Replacements in a minibinder against Xenopus tropicalis GSK3-beta interaction protein

The target is GSK3-beta interaction protein from Xenopus tropicalis.

Target sequence: MEVDYNPMDLPVNTVYEDESEFRDLEGTDVKDMCLEAEAIVNDVLFAVGNMFVSKTLPCAVDVAYINVEIKEGTRYCLELTDAGLRVAGYAFDHLAEGLCSQYHETVYSLLDSLSPAYREAFGNALLQRLEALKRDGQS

Starting minibinder sequence: SREAAERRDREMIRVSNQQLEYVRLSIGRVRRGLASEEEIERIRRALELGEDVARLIRNARERARIQRAIARLIREFREAQ

Predicted starting complex, target first:
């Protein structure tokens, strides 16, 4: 609402903290894709050859880009938005013009689709971690 | 020591969530006929170990959720083969 007038007795029930909830949605519920991108990299770095958030492409609340080199040697630039992750290019810091690619809800889904070596590394590390947790919990 | 037990519980839950997602994606590949014999064996081992770890989780709500998810994935894995 563009009206700057506050007529002192606006029904607080109608303004009732809907405006507060509305501001909360805007201020506290907005994901920061740049921060999410760093968390994503940390989560799967062990299973790829190299991975890092782009320093030359946008890193903002609504979009971030992640460079990845899978163990097979292929390089990708990934786009992260509220829609998820997608392949946006085939070189570090490069967006392929006109590329139509599917969004994945998670980095796991995307890397699983691109890299047999990722699947093997992630799966084996997962088994090792589960075995260790089982062993520690039985001691 | 209570802090150590809580940290271990959080780690078990975190790794269990990773296991659930990994198995779900891998079963999808089994359904499409794209999974290797090695991948199928990893799924089986992950489900077995996941059950063992889930029993050790102290948080009752999370333990129950994870156990239900594992039971569902075991059924899906059987049906996919």

All structures and outcomes here come from computed predictions of the interface, not from measurements.

The first mutant combines E11→A in binder helix 1 with R42→Q in helix 2. In the starting design, the initial reference, E11 forms a salt bridge with target R129, and R42 lies against target E120, G123 and L127. Our model estimates that the pair does not change binding. A11 only grazes target L133, while Q42 keeps target G123 and L127 and hydrogen-bonds to N124. The salt bridge appears dispensable, or else new contacts offset its loss.

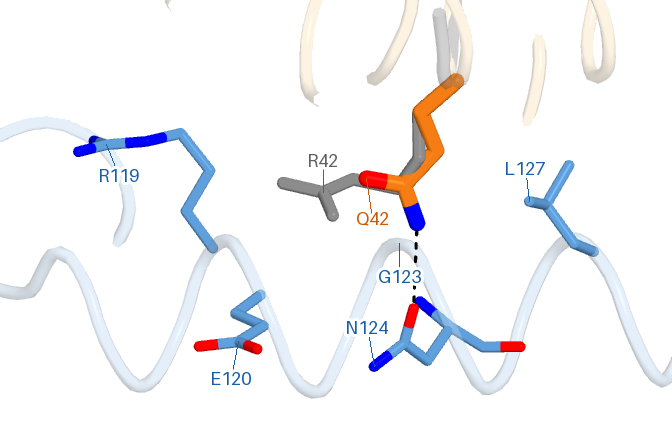
R42→Q near target G123, N124 and L127, with the old side chain gray, the new one orange and target residues blue. Only one of the repeated predictions is pictured each time, with dashes for its possible hydrogen bonds; the discussion ignores those that don't recur across predictions.

R8→L replaces a helix 1 arginine that has no stable contact with the target. The predicted result is unaffected binding. L8 rests against target D136, a contact that seems to add little alone.

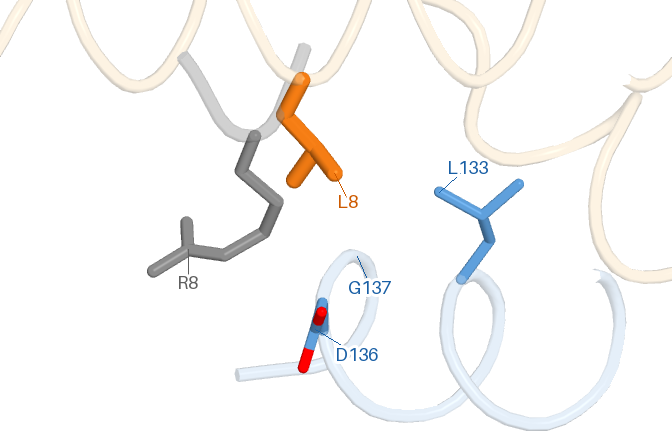
R8→L beside target L133, D136 and G137.

The next mutant pairs R8→L with R14→Y, also in helix 1, where R14 sits near the like charge of target R129. For this mutant, the computed strength of binding grows, and it becomes the reference. Y14 lies against target D43 and hydrogen-bonds to it, and binder Q18 gains contacts with target Y108 and F122. Since R8→L alone is neutral, the tyrosine probably supplies the gain, exchanging charge repulsion for a polar contact.

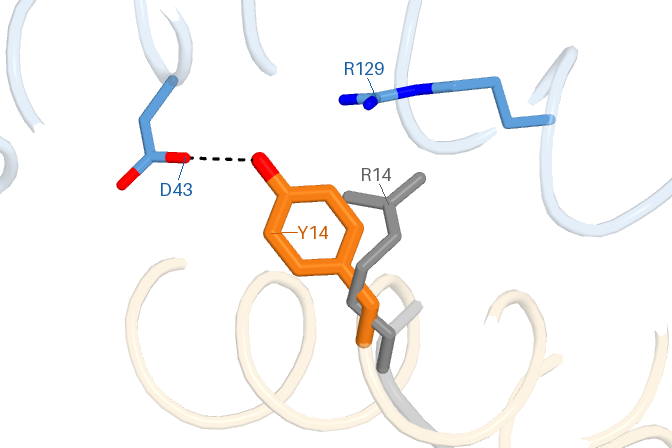
R14→Y with target D43 and R129.

Y14→R and Q18→E alter successive turns of helix 1. Y14 bonds to target D43, while Q18 hydrogen-bonds to target Y108 and R129 and touches F122. Our model estimates that these replacements diminish binding. E18 forms a salt bridge with target R129, but the bond to target D43 disappears and R14 again faces a positive charge. Losing the tyrosine could explain the decline, so the effect of E18 is unresolved.

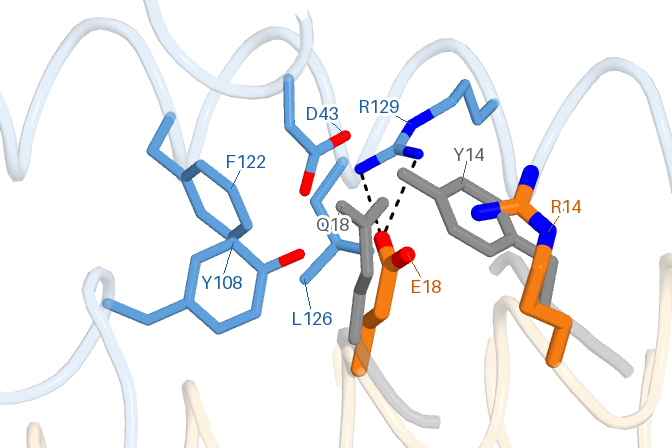
Q18→E and Y14→R among target D43, Y108, F122 and R129.

L8→Q and Q19→L change helix 1 residues that touch target D136 and the target pair L126 and L130, respectively. On balance, predicted binding is unaffected. Q8 only brushes target D136 and G137, and L19 retains just target L126. The result is consistent with a minor role for binder L8.

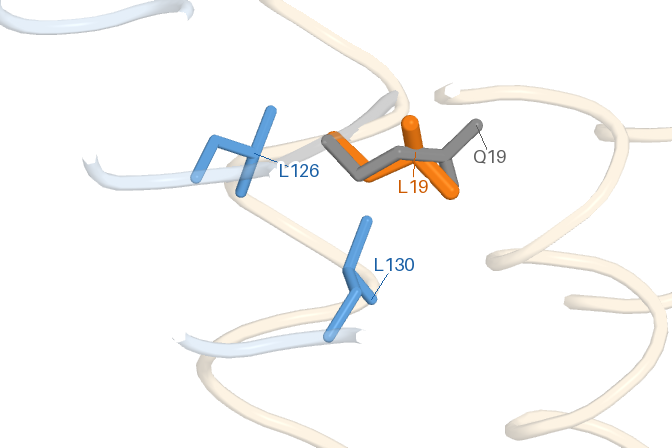
Q19→L next to target L126 and L130.

R45→K changes a helix 2 residue that lies on target L127 and forms a salt bridge with E131. With this replacement, the modelled strength of binding persists. The shorter lysine keeps the leucine contact but loses the bridge, which suggests that this charge pair contributes little.

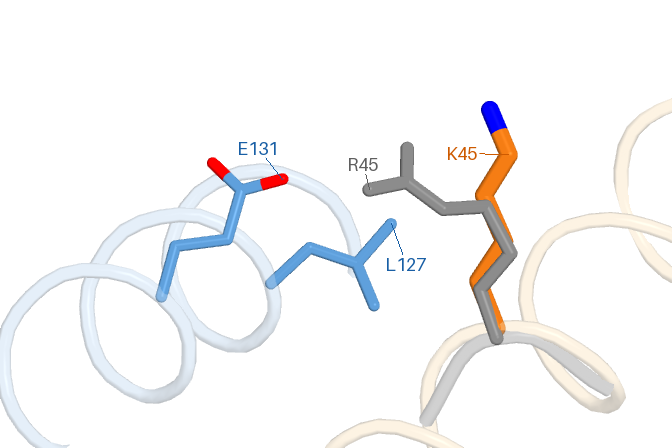
R45→K with target L127 and E131.

Q19→F comes with L56→S in helix 2. Q19 touches target L126 and L130, and L56 touches target K134, G137 and Q138. Our model estimates that the combination weakens binding. F19 keeps both leucine contacts, but S56 reaches only target G137, and the binder shifts, losing the bond from Y14 to target D43. Either the bulkier ring or the lost leucine surface could be responsible.

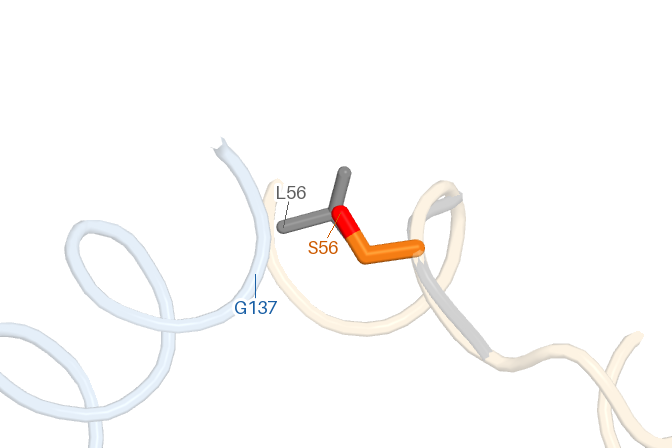
L56→S near target G137, with the old binder laid onto the new pose.

L25→I alters a helix 1 residue seated against target Y108, S109 and D112. The predicted result is slightly improved binding, and this mutant becomes the reference. I25 touches the same residues, so the contacts do not explain the gain, although its branched shape may fit a little more closely.

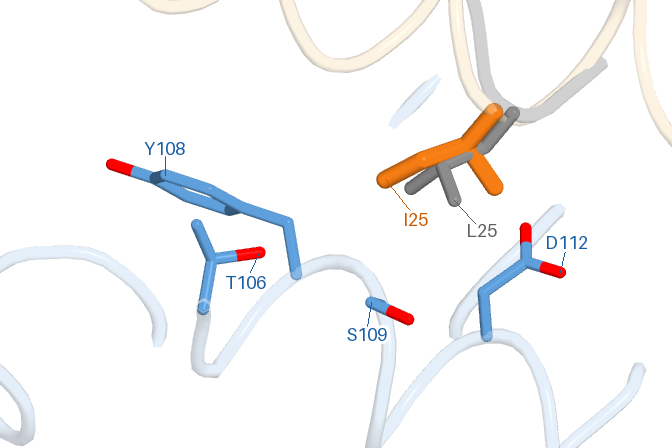
L25→I among target T106, Y108, S109 and D112.

D52→W replaces a helix 2 aspartate that lies against target K134 in a salt bridge. For this mutant, the expected strength of binding holds. W52 contacts target K134 and Q138, while the bridge from binder R45 to target E131 is also lost. The large ring may make up in surface contact what is lost in charge pairing.

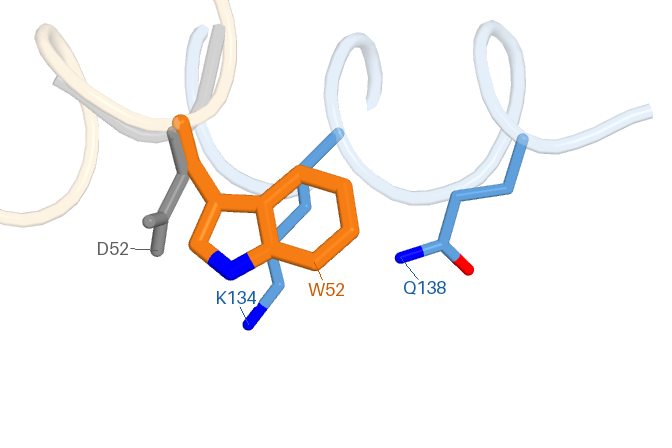
D52→W beside target K134 and Q138.

I25→K is combined with R42→Q. I25 sits against target Y108, S109 and D112, and R42 against target G123 and L127. Our model estimates that the pair greatly diminishes binding. K25 has no stable contact, Q42 only hydrogen-bonds to target N124, and binder Y14 and Q18 lose their bonds to target D43 and Y108. Because R42→Q is tolerated in the first mutant, lysine is the likelier cause, perhaps because its charge is costly to bury where isoleucine sits.

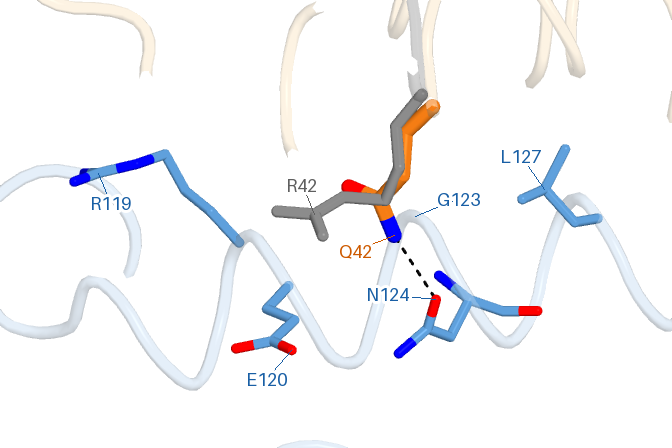
R42→Q with target G123, N124 and L127.

E21→T and V53→P affect one helix each. E21 touches target Y108, and V53 nestles among target L130, L133 and K134. The net prediction is poorer binding. T21 still meets target Y108, but P53 retains only target L133, and binder R45 and L49 lose hold of target E131. Proline lacks the backbone hydrogen that a helix uses for bonding and plausibly distorts helix 2, though its effect is not isolated.

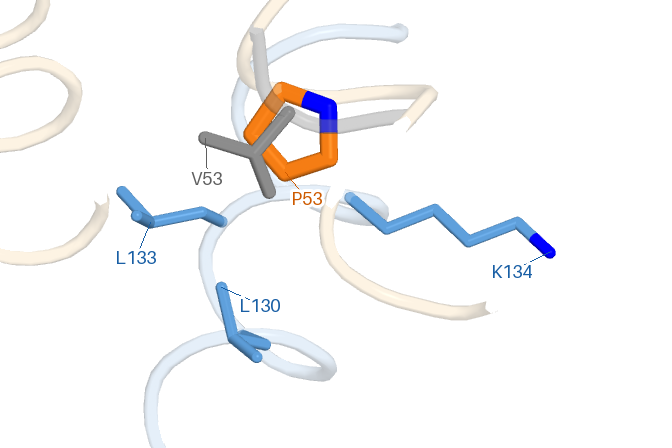
V53→P among target L130, L133 and K134.

E11→A is next paired with E51→Q in helix 2. In the reference, E11 touches target L133, and E51 has no lasting target contact. The computed strength of binding stays about the same. A11 meets target Y5 in a shifted pose, and Q51 remains off the interface, so neither acidic group seems essential.

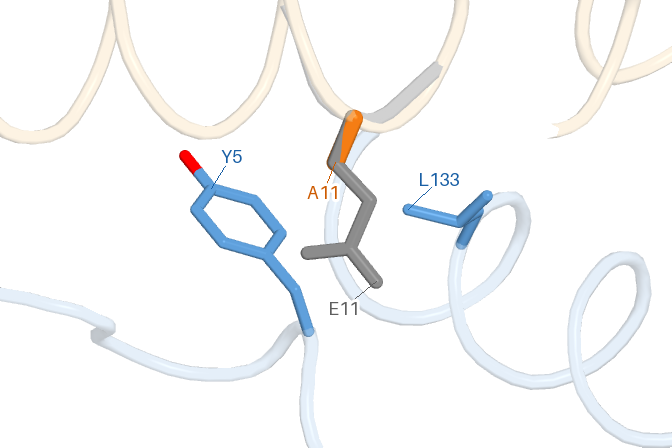
E11→A near target Y5 and L133, with the old binder laid onto the new pose.

Y22→H changes a helix 1 ring that lies across target F122, G123 and L126. Our model estimates that it leaves binding unchanged. H22 covers the same residues, although binder Q18 loses its hydrogen bonds and other contacts form elsewhere. A smaller, more polar ring apparently suffices here.

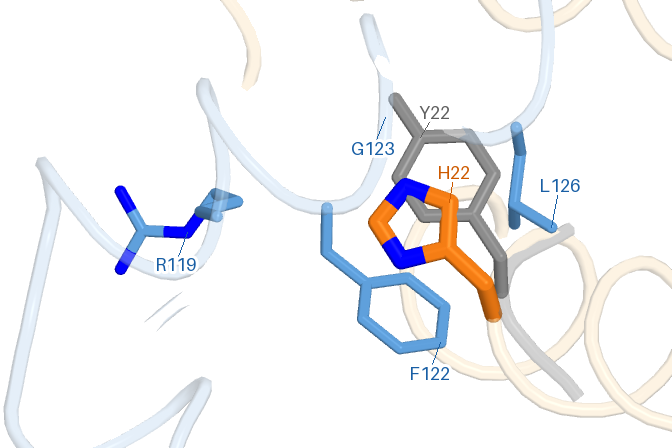
Y22→H by target F122, G123 and L126, with the old binder laid onto the new pose.

M12→Y and E39→Y place a tyrosine in each of helices 1 and 2. M12 touches target L133, and E39 forms a salt bridge with target R119. Overall, predicted binding is unaffected. Each tyrosine rests against its predecessor's partner, suggesting that both sites have room for a ring.

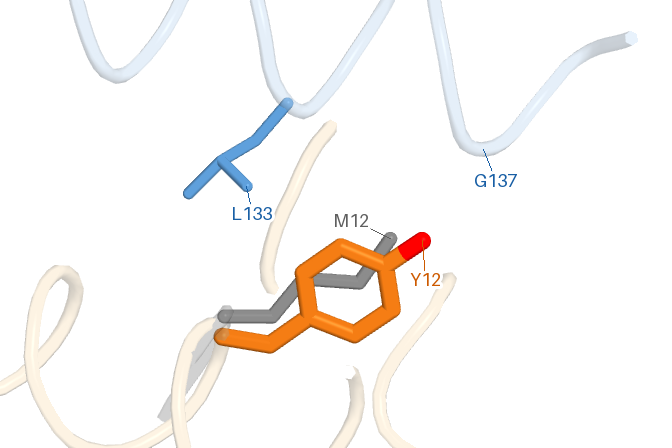
M12→Y beside target L133 and G137.

S26→Q in helix 1 and I43→A in helix 2 replace residues without stable target contacts. For this mutant, the predicted strength of binding grows slightly, and it becomes the reference. Q26 hydrogen-bonds to target D112 and leans on R119, and binder R29 gains a salt bridge with target D112. A43 stays off the interface, so the longer reach of glutamine is the likelier explanation, though neither replacement is tested alone.

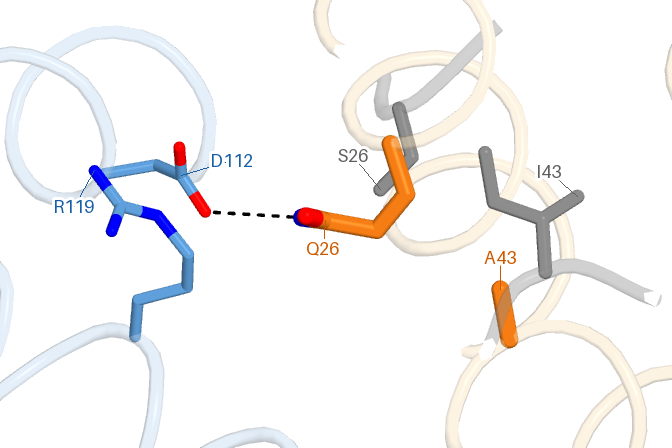
S26→Q and I43→A with target D112 and R119.

This last mutant is the best design overall, carrying R8→L, R14→Y, L25→I, S26→Q and I43→A. It ranks far above the start in predicted binding, and its interface is modelled with confidence.

Final sequence: SREAAERLDREMIYVSNQQLEYVRIQIGRVRRGLASEEEIERARRALELGEDVARLIRNARERARIQRAIARLIREFREAQ

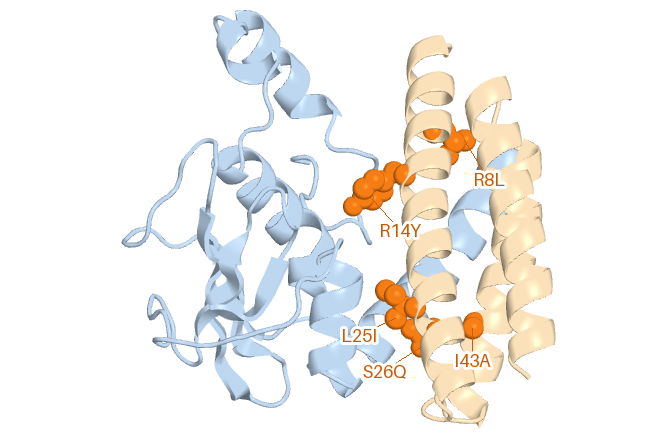
The final complex, with the target pale blue, the binder pale orange and side chains that differ from the start as orange spheres.

The predictions favor a binder that lays two helices along the target helix spanning R119 to Q138. Binder M12, V15, Q19, Y22, L49 and V53 cover the nonpolar face formed by target F122, L126, L127, L130 and L133, with binder L56 at its end, although V15 and L49 are untested. The clearest preference is for tyrosine over arginine at binder position 14, where it can bond to target D43 without repelling R129. Position 25 favors a branched nonpolar side chain, with isoleucine slightly ahead of leucine. Glutamines at 18 and 26 appear well suited to bonding with target Y108 and D112.

The salt bridges made by binder positions 11, 39, 45 and 52 each seem replaceable, and position 22 accepts histidine. The predictions argue against positive charge at 14 or 25, proline at 53, and phenylalanine at 19 combined with serine at 56, though each of these cautions rests on mutants with paired replacements.